The target was the SKP1 component POZ domain-containing protein from Henosepilachna vigintioctopunctata.

Target sequence: MQYNSHFIVIKMPQMKLQSSDGKIFEVDMKIAKCSAFIKVILEDLGFVGQEGEGFPLSNVKSDTLEKVIKWATHHQDDPILTQNHYIYGKKRVMCIWDAEFLKENQDFLLDLMAAANYLDMKNLFDLTCEAYHQQYQDDNA

Starting minibinder sequence: DALDLLMSFLENGDFDPDEFLDELIEDFGDDNRDEMRDLFRALRRDFNVRNEEDLIEFLTIIYRMVKEFA

Co-folded model of the target and the binder:
């Protein structure tokens, strides 16, 4: 075993992400790993997330990526037990924070859904998909 | 099967989006199929598919969305 730390360094390792419009975001790797796509890149392929101008996310604009990071930051410590847990029937119970997040970002629902699809973020995808469908139903009621 | 249509597109480049949707919703009741078609029309307008990469992204979103509601 090779160790090279003189003390246990609890460093919050960072990853640079580059949006499609070229803005660079430095994100804790724990938060970035909310994306199953990024998690595979870092953990399974041995990729170090500190390349030059950052890892390119060619399909995610900076305003959308900012919101994705905000959502992932809030949910980074969520227990696994909240996944697909329905309390009232067959639908996921939405927490108050998520309801406010969606309300604040109504104009970004499709952008967030597409970003979640690109980044393979199942919980964000399901949340935005349900919100988009509900908005469609409300618009046609 | 809709996955077979998507895989054929990825391999051969021959694809009909309307056929893909109809295979995905084949087992839905008539009212649910009509609603899903109208929702897909709205999504096609909003998503602005201009090239093959956009089409793949759009079809992946549609597949996941149908699985959510099925």
């Amino acid at each position: 075993m090779q160790y090279n730390s003189h003390f246990i360094v609890i460093k919050m390792p960072q990853m640079k992400l580059q949006s499609s419009d070229g803005k660079i975001f430095e994100v804790d790797m724990k938060i970035a790993k909310c994306s199953a796509f990024i998690k595979v890149i870092l953990e399974d392929l041995g990729f170090v997330g500190q390349e030059g101008e950052g890892f390119p996310l060619s399909n995610v604009k900076s305003d959308t990526l900012e919101k994705v990071i905000k959502w992932a930051t809030h949910h980074q410590d969520d227990p696994i037990l909240t996944q697909n847990h329905y309390i009232y029937g067959k639908k996921r119970v939405m927490c108050i924070w998520d309801a406010e997040f969606l309300k604040e970002n109504q104009d970004f629902l499709l952008d967030l859904m597409a970003a979640a699809n690109y980044l393979d973020m199942k919980n964000l995808f399901d949340l935005t998909c349900e919100a988009y469908h509900q908005q469609y139903q409300d618009d046609n009621a | 099967d809709a996955l077979d249509l998507l895989m054929s597109f990825l391999e051969n480049g021959d694809f009909d989006p309307d056929e893909f949707l109809d295979e995905l919703i084949e087992d839905f009741g008539d009212d649910n199929r009509d609603e899903m078609r109208d929702l897909f029309r709205a999504l096609r307008r909003d998503f602005n598919v201009r090239n093959e990469e956009d089409l793949i992204e759009f079809l992946t979103i549609i597949y996941r969305m149908v699985k959510e509601f099925a």

All structures and effects on binding were computed predictions, not measurements.

The first trial made the mutation D38S in helix 3 of the binder, where Asp38 only grazed the target's Tyr136. The modelled interface deteriorated sharply, and the starting design remained the incumbent, the best so far. The variant could not be placed reliably on the target, and the old residue's faint contact did not explain so large a loss.

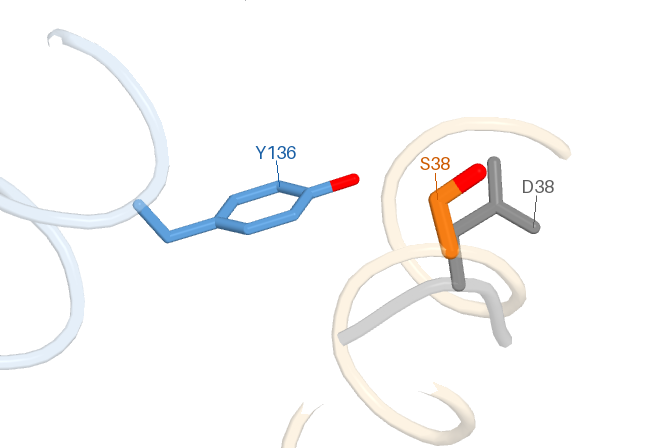
D38S beside the target's Tyr136, with the old side chain in gray, the new one in orange and the target's residues in blue. Only one of the repeated predictions is pictured each time, with dashes for its possible hydrogen bonds; only those that persist from model to model count as bonds in the text.

R64M altered helix 4, where the binder's Arg64 hydrogen-bonded to the target's Asn117, lay against Asn117 and Phe125, and formed a salt bridge with Asp120. The mutation was predicted to diminish binding. No dependable pose emerged, but methionine lacks arginine's charge and hydrogen-bond donors, so losing the polar links was the likely cost.

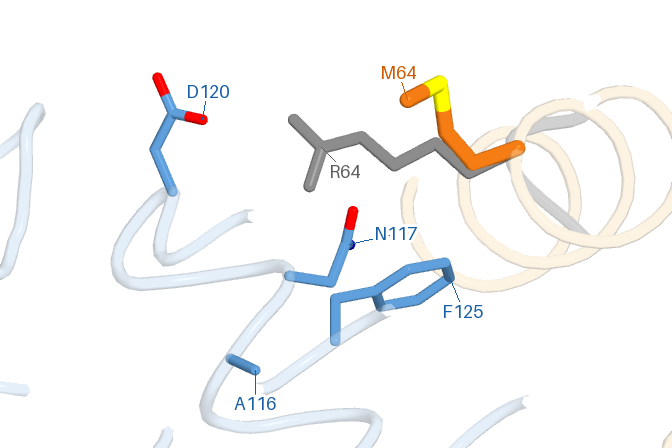
R64M with the target's Ala116, Asn117, Asp120 and Phe125.

R64L replaced the same arginine, partner to the target's Asn117, Asp120 and Phe125, with a branched hydrocarbon. This was predicted to be very harmful, and the binder's placement was uncertain. Leucine also gave up the polar chemistry, and it may have imitated arginine's long, flexible stem less well than methionine did.

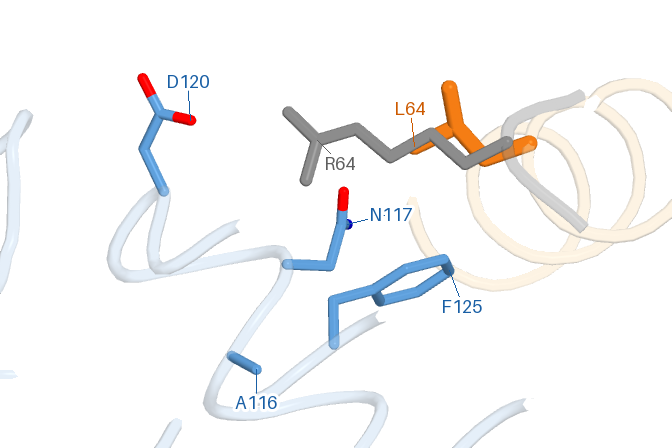
R64L with the target's Ala116, Asn117, Asp120 and Phe125.

Next came L39R in helix 3, where the binder's Leu39 nestled among the target's Tyr132, His133 and Tyr136. Predicted binding fell steeply, leaving no trustworthy structure to inspect. A long, charged side chain was probably hard to bury among those rings without an acidic partner.

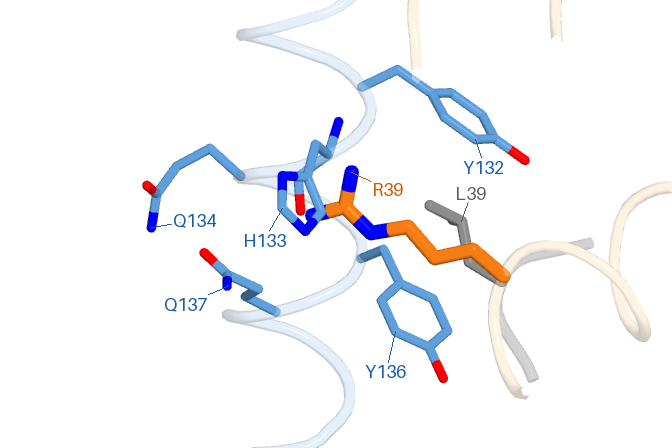
L39R laid onto the incumbent's pose, with the target's Tyr132, His133, Gln134, Tyr136 and Gln137.

E57A shortened a helix 4 glutamate that brushed the target's Asn59, Ala114 and Asn117. The modelled interface deteriorated. Alanine kept only a light touch on Asn117, suggesting that the glutamate's reach or charge had contributed despite its marginal contacts.

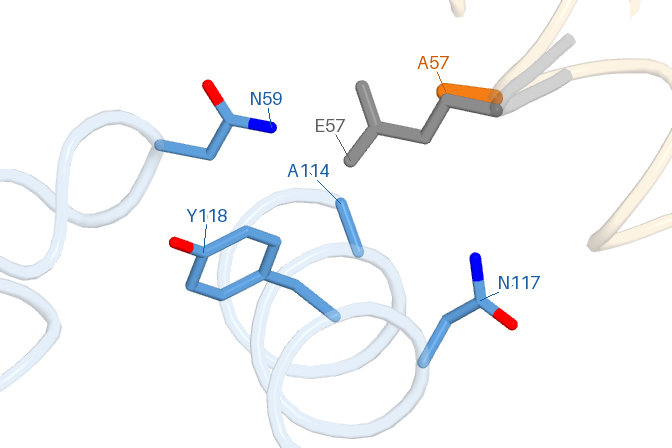
E57A near the target's Asn59, Ala114, Asn117 and Tyr118.

L43A trimmed the binder's Leu43, which rested against the target's Tyr132 from helix 3. The change was predicted to be harmful, and the variant had no well-defined pose. A lone methyl group probably left unfilled some of the hydrophobic space that leucine had occupied.

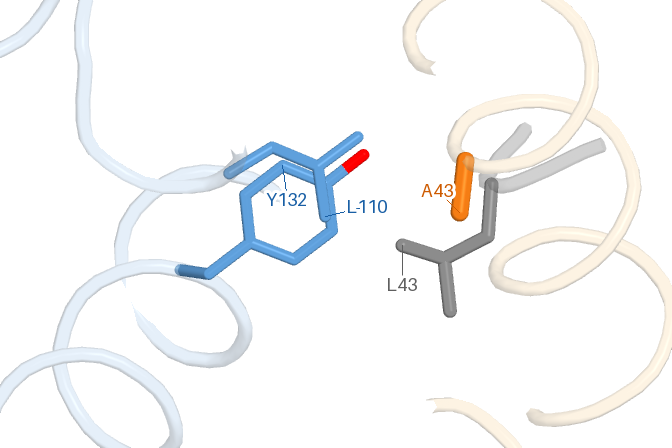
L43A with the target's Leu110 and Tyr132.

L39V put a smaller hydrophobic residue in place of the leucine that met the target's Tyr132, His133 and Tyr136. It was predicted to be harmless but offered no gain, so the incumbent stayed. Valine kept the contacts with the tyrosines and lost the one with His133. Elsewhere, the binder's Ile61 gained contact with the target's Met113, while the binder's Phe47 lost its packing against the target's Leu110. Taken with L39R, this suggested that nonpolar character mattered more here than exact shape.

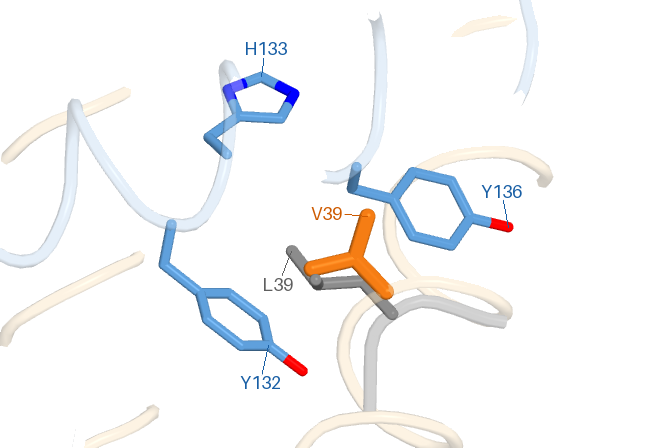
L39V among the target's Tyr132, His133 and Tyr136.

L43R introduced a positive charge where the binder's Leu43 leaned on the target's Tyr132. The modelled interface deteriorated severely, with no credible arrangement of the two chains. The loss exceeded that from alanine, plausibly because arginine brought both extra length and charge into a nonpolar space.

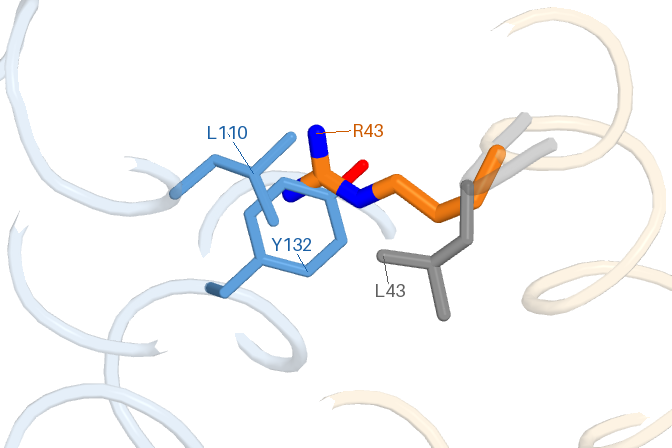
L43R laid onto the incumbent's pose, with the target's Leu110 and Tyr132.

A42L enlarged a helix 3 alanine that just reached the target's Tyr132. It was predicted to diminish binding greatly. The new contacts could not be established, but leucine may have been too bulky, since a light contact need not mean there is room to spare.

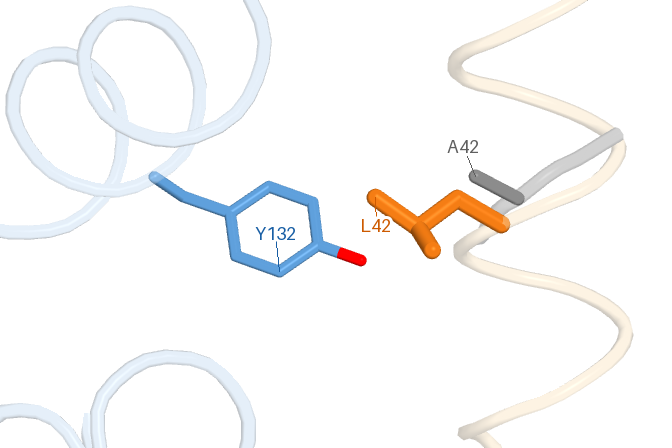
A42L beside the target's Tyr132.

D38N exchanged the binder's Asp38, at the edge of the target's Tyr136, for a neutral residue of similar shape. The mutation was predicted to be harmful, though less so than serine, and the pose was again unresolved. The comparison hinted that aspartate's charge and shape both counted.

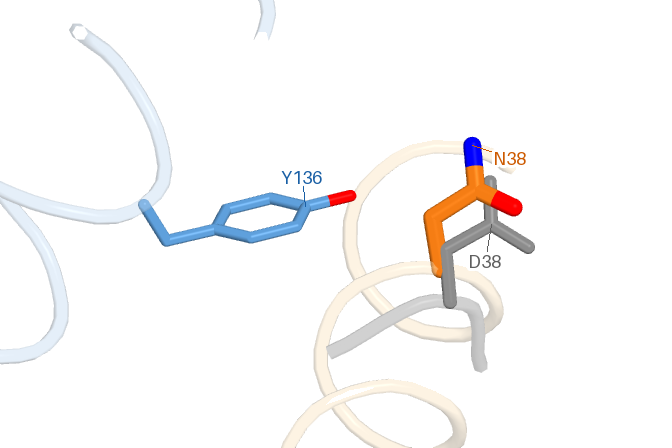
D38N beside the target's Tyr136.

E68F placed an aromatic ring near the end of helix 4, where the binder's Glu68 sat against the target's Cys129 and the similarly charged Asp126. The modelled interface improved greatly, and this variant became the incumbent. Phe68 retained those neighbors and also reached the target's Tyr86 and Glu130. Farther away, the binder's Asp38 settled against the target's Tyr136, its Thr60 hydrogen-bonded to the target's Asn117, and its Arg64 added packing against the target's Asp120. The gain probably combined relief of charge repulsion with a broader contact surface, though this trial could not separate the two.

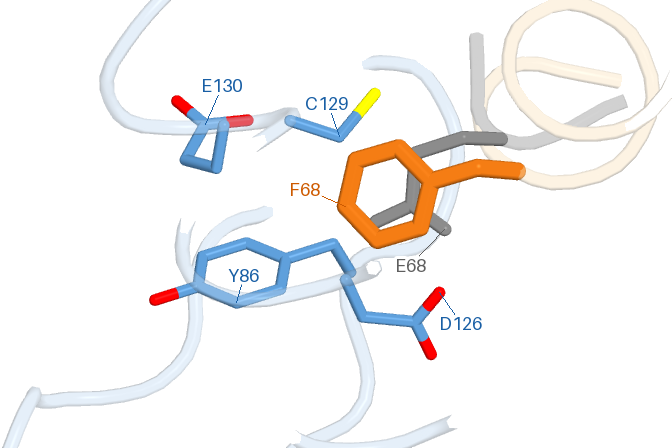
E68F with the target's Tyr86, Asp126, Cys129 and Glu130.

With E68F in place, E35A removed a helix 3 glutamate that lay against the target's His133 and hydrogen-bonded to it. This was predicted to boost binding, making E35A/E68F the incumbent. Ala35 hardly reached His133, but the binder's Asp38 took over both the hydrogen bond and the packing. The binder's Leu39 traded the target's Tyr136 for Cys129, while its Leu43 and Arg64 lost close packing with the target's Tyr132 and Asp120, respectively. Removing the glutamate may have let helix 3 settle more favorably, with a neighbor supplying the lost bond.

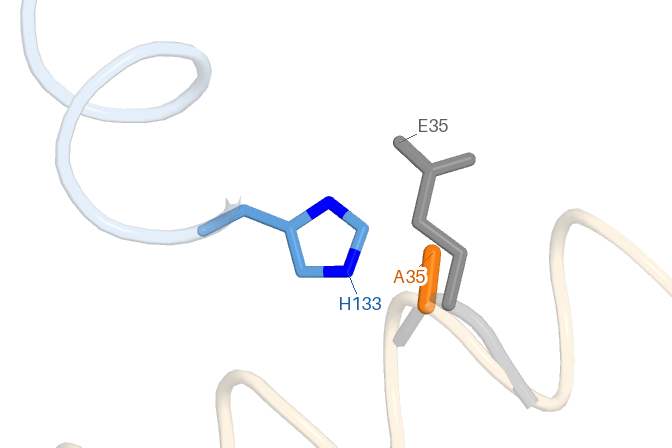
E35A near the target's His133, with the old binder laid onto the new pose.

V66A shortened a helix 4 valine that had no persistent contact with the target. The modelled interface was essentially unchanged, and the mutation was not kept. Alanine likewise stayed clear of the target, which probably explained the indifference.

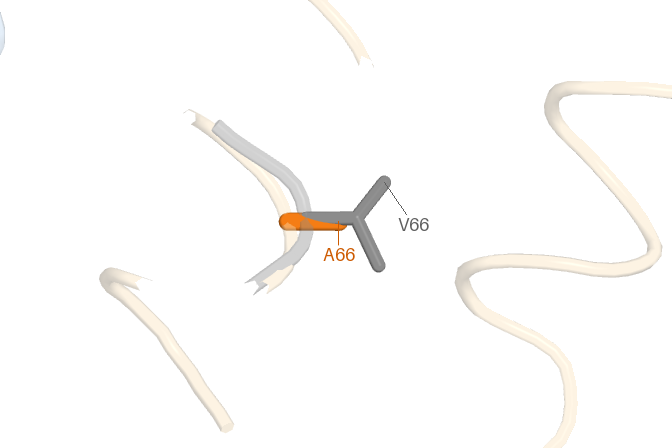
V66A, with no target residue close enough to be drawn.

D38S was then tried on the newer incumbent, in which the binder's Asp38 hydrogen-bonded to the target's His133 and pressed against His133 and Tyr136. Predicted binding dropped sharply, and no reliable complex was obtained. Serine, shorter and uncharged, probably could not maintain those contacts. Since it had also fared poorly before that hydrogen bond existed, the bond was unlikely to be the whole explanation.

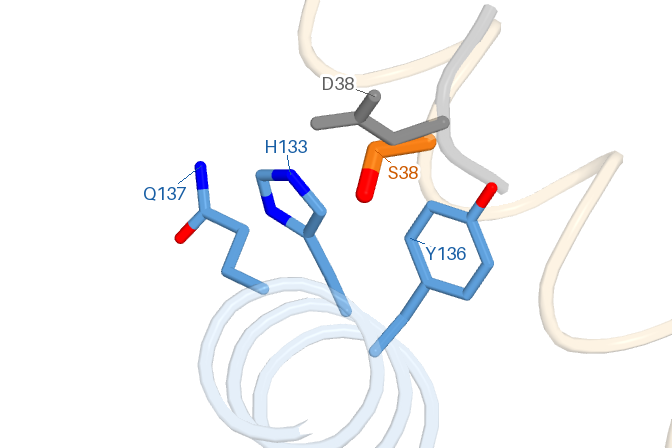
D38S laid onto the incumbent's pose, with the target's His133, Tyr136 and Gln137.

T60Q lengthened the helix 4 threonine that hydrogen-bonded to the target's Asn117. The change was predicted to be harmless, with no advantage to displace the incumbent. Glutamine merely skimmed Asn117, implying that this particular hydrogen bond contributed little.

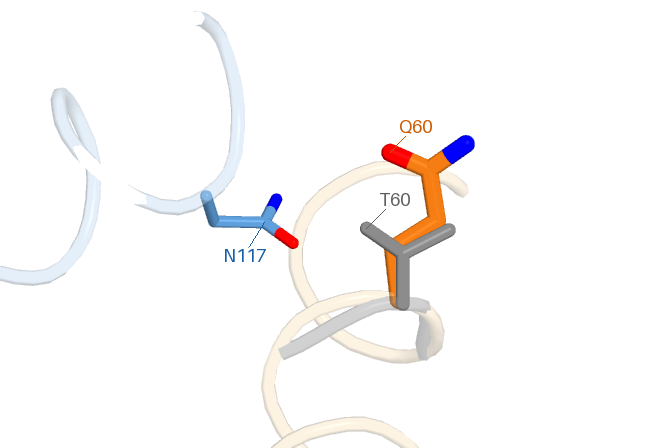
T60Q beside the target's Asn117.

F47M gave a flexible side chain to a binder loop position where Phe47 now made only glancing contact with the target's Leu110. Predicted binding stayed about level, and the incumbent was retained. Met47 fitted against Leu110, and the binder's Leu39, Leu43 and Arg64 regained their packing with the target's Tyr136, Tyr132 and Asp120, respectively. However, the binder's Asp38 lost its hold on the target's His133 and Tyr136, so gains and losses apparently cancelled.

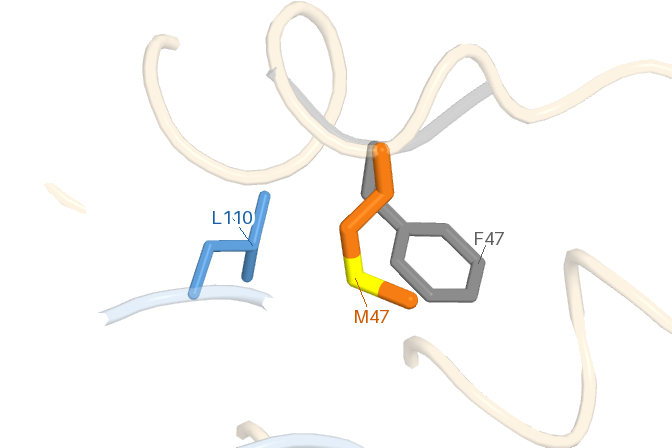
F47M beside the target's Leu110.

F15L changed a binder loop residue that made no lasting contact with the target. The modelled interface deteriorated, although leucine made none either. The binder's Met65, Phe68 and Phe69 gained packing against the target's Cys129, Glu130 and His133, respectively, while its Asp38, Leu39 and Arg45 lost packing against the target's His133, Cys129 and Tyr136. Contact thus shifted from helix 3 toward helix 4, perhaps because Phe15 had helped to position the binder's helices.

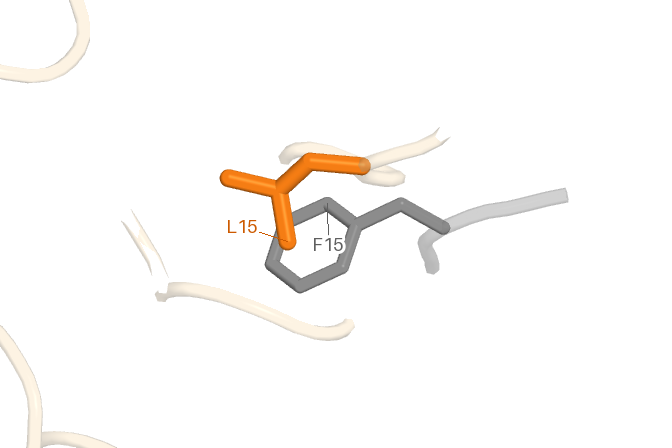
F15L, with the old binder laid onto the new pose and no target residue close enough to be drawn.

L43D put a short, acidic side chain where the binder's Leu43 now lightly touched the target's Leu110, Met113 and Tyr132. It was predicted to be strongly harmful, and the binding geometry could not be determined. As with arginine, the likely cost was drawing a charge out of water into nonpolar surroundings.

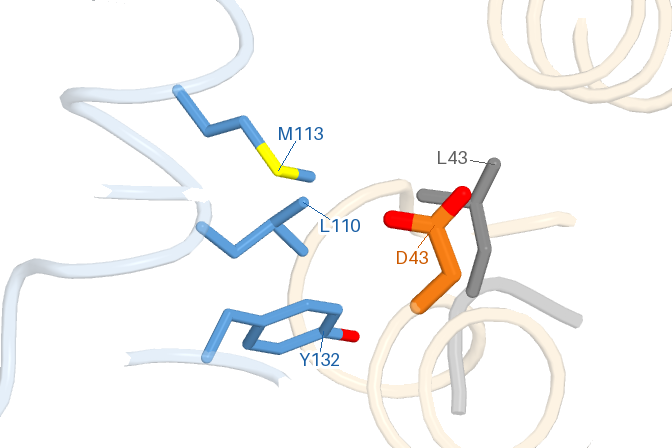
L43D laid onto the incumbent's pose, with the target's Leu110, Met113 and Tyr132.

The best design overall was E35A/E68F, whose modelled interface was confidently predicted and greatly improved over the start.

Final sequence: DALDLLMSFLENGDFDPDEFLDELIEDFGDDNRDAMRDLFRALRRDFNVRNEEDLIEFLTIIYRMVKFFA

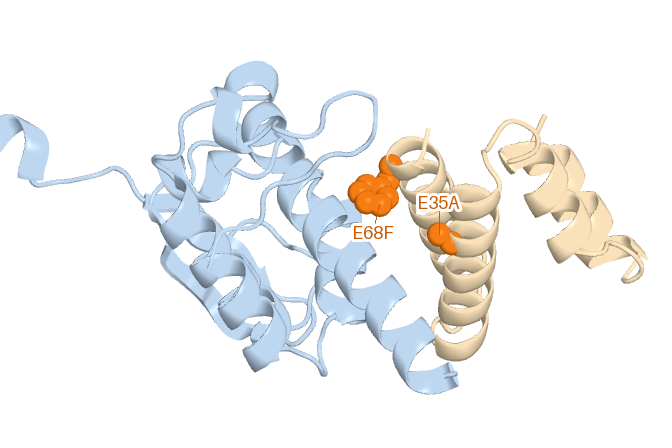
The final complex, with the target in pale blue, the binder in pale orange and the side chains from E35A/E68F as orange spheres.

For this target, the predictions favored two binder helices combining hydrophobic contacts with a few polar anchors. On helix 4, Ile61 and Met65 covered the target's patch around Met113, Ala114 and Phe125. Position 64 favored arginine, able to pair with the target's Asn117 and Asp120, and position 57 favored glutamate over alanine. Position 68 was far better served by phenylalanine than by an acid beside the target's Asp126.

On helix 3, the preferred arrangement was a small residue at 35 with aspartate at 38 facing the target's His133, leucine or valine at 39, alanine at 42 and leucine at 43. The binder's Asp46 and the backbone of its Ala42 hydrogen-bonded to the target's Tyr132, and its Arg45 formed a salt bridge with the target's Asp139. Binder positions 45, 46, 61 and 65 were never varied, so their roles rested on modelled contacts alone. The predictions argued against a charge at 43, arginine at 39, bulk at 42, loss of charge at 38 or 64, and shrinking the binder's Phe15, even though it lay outside the interface.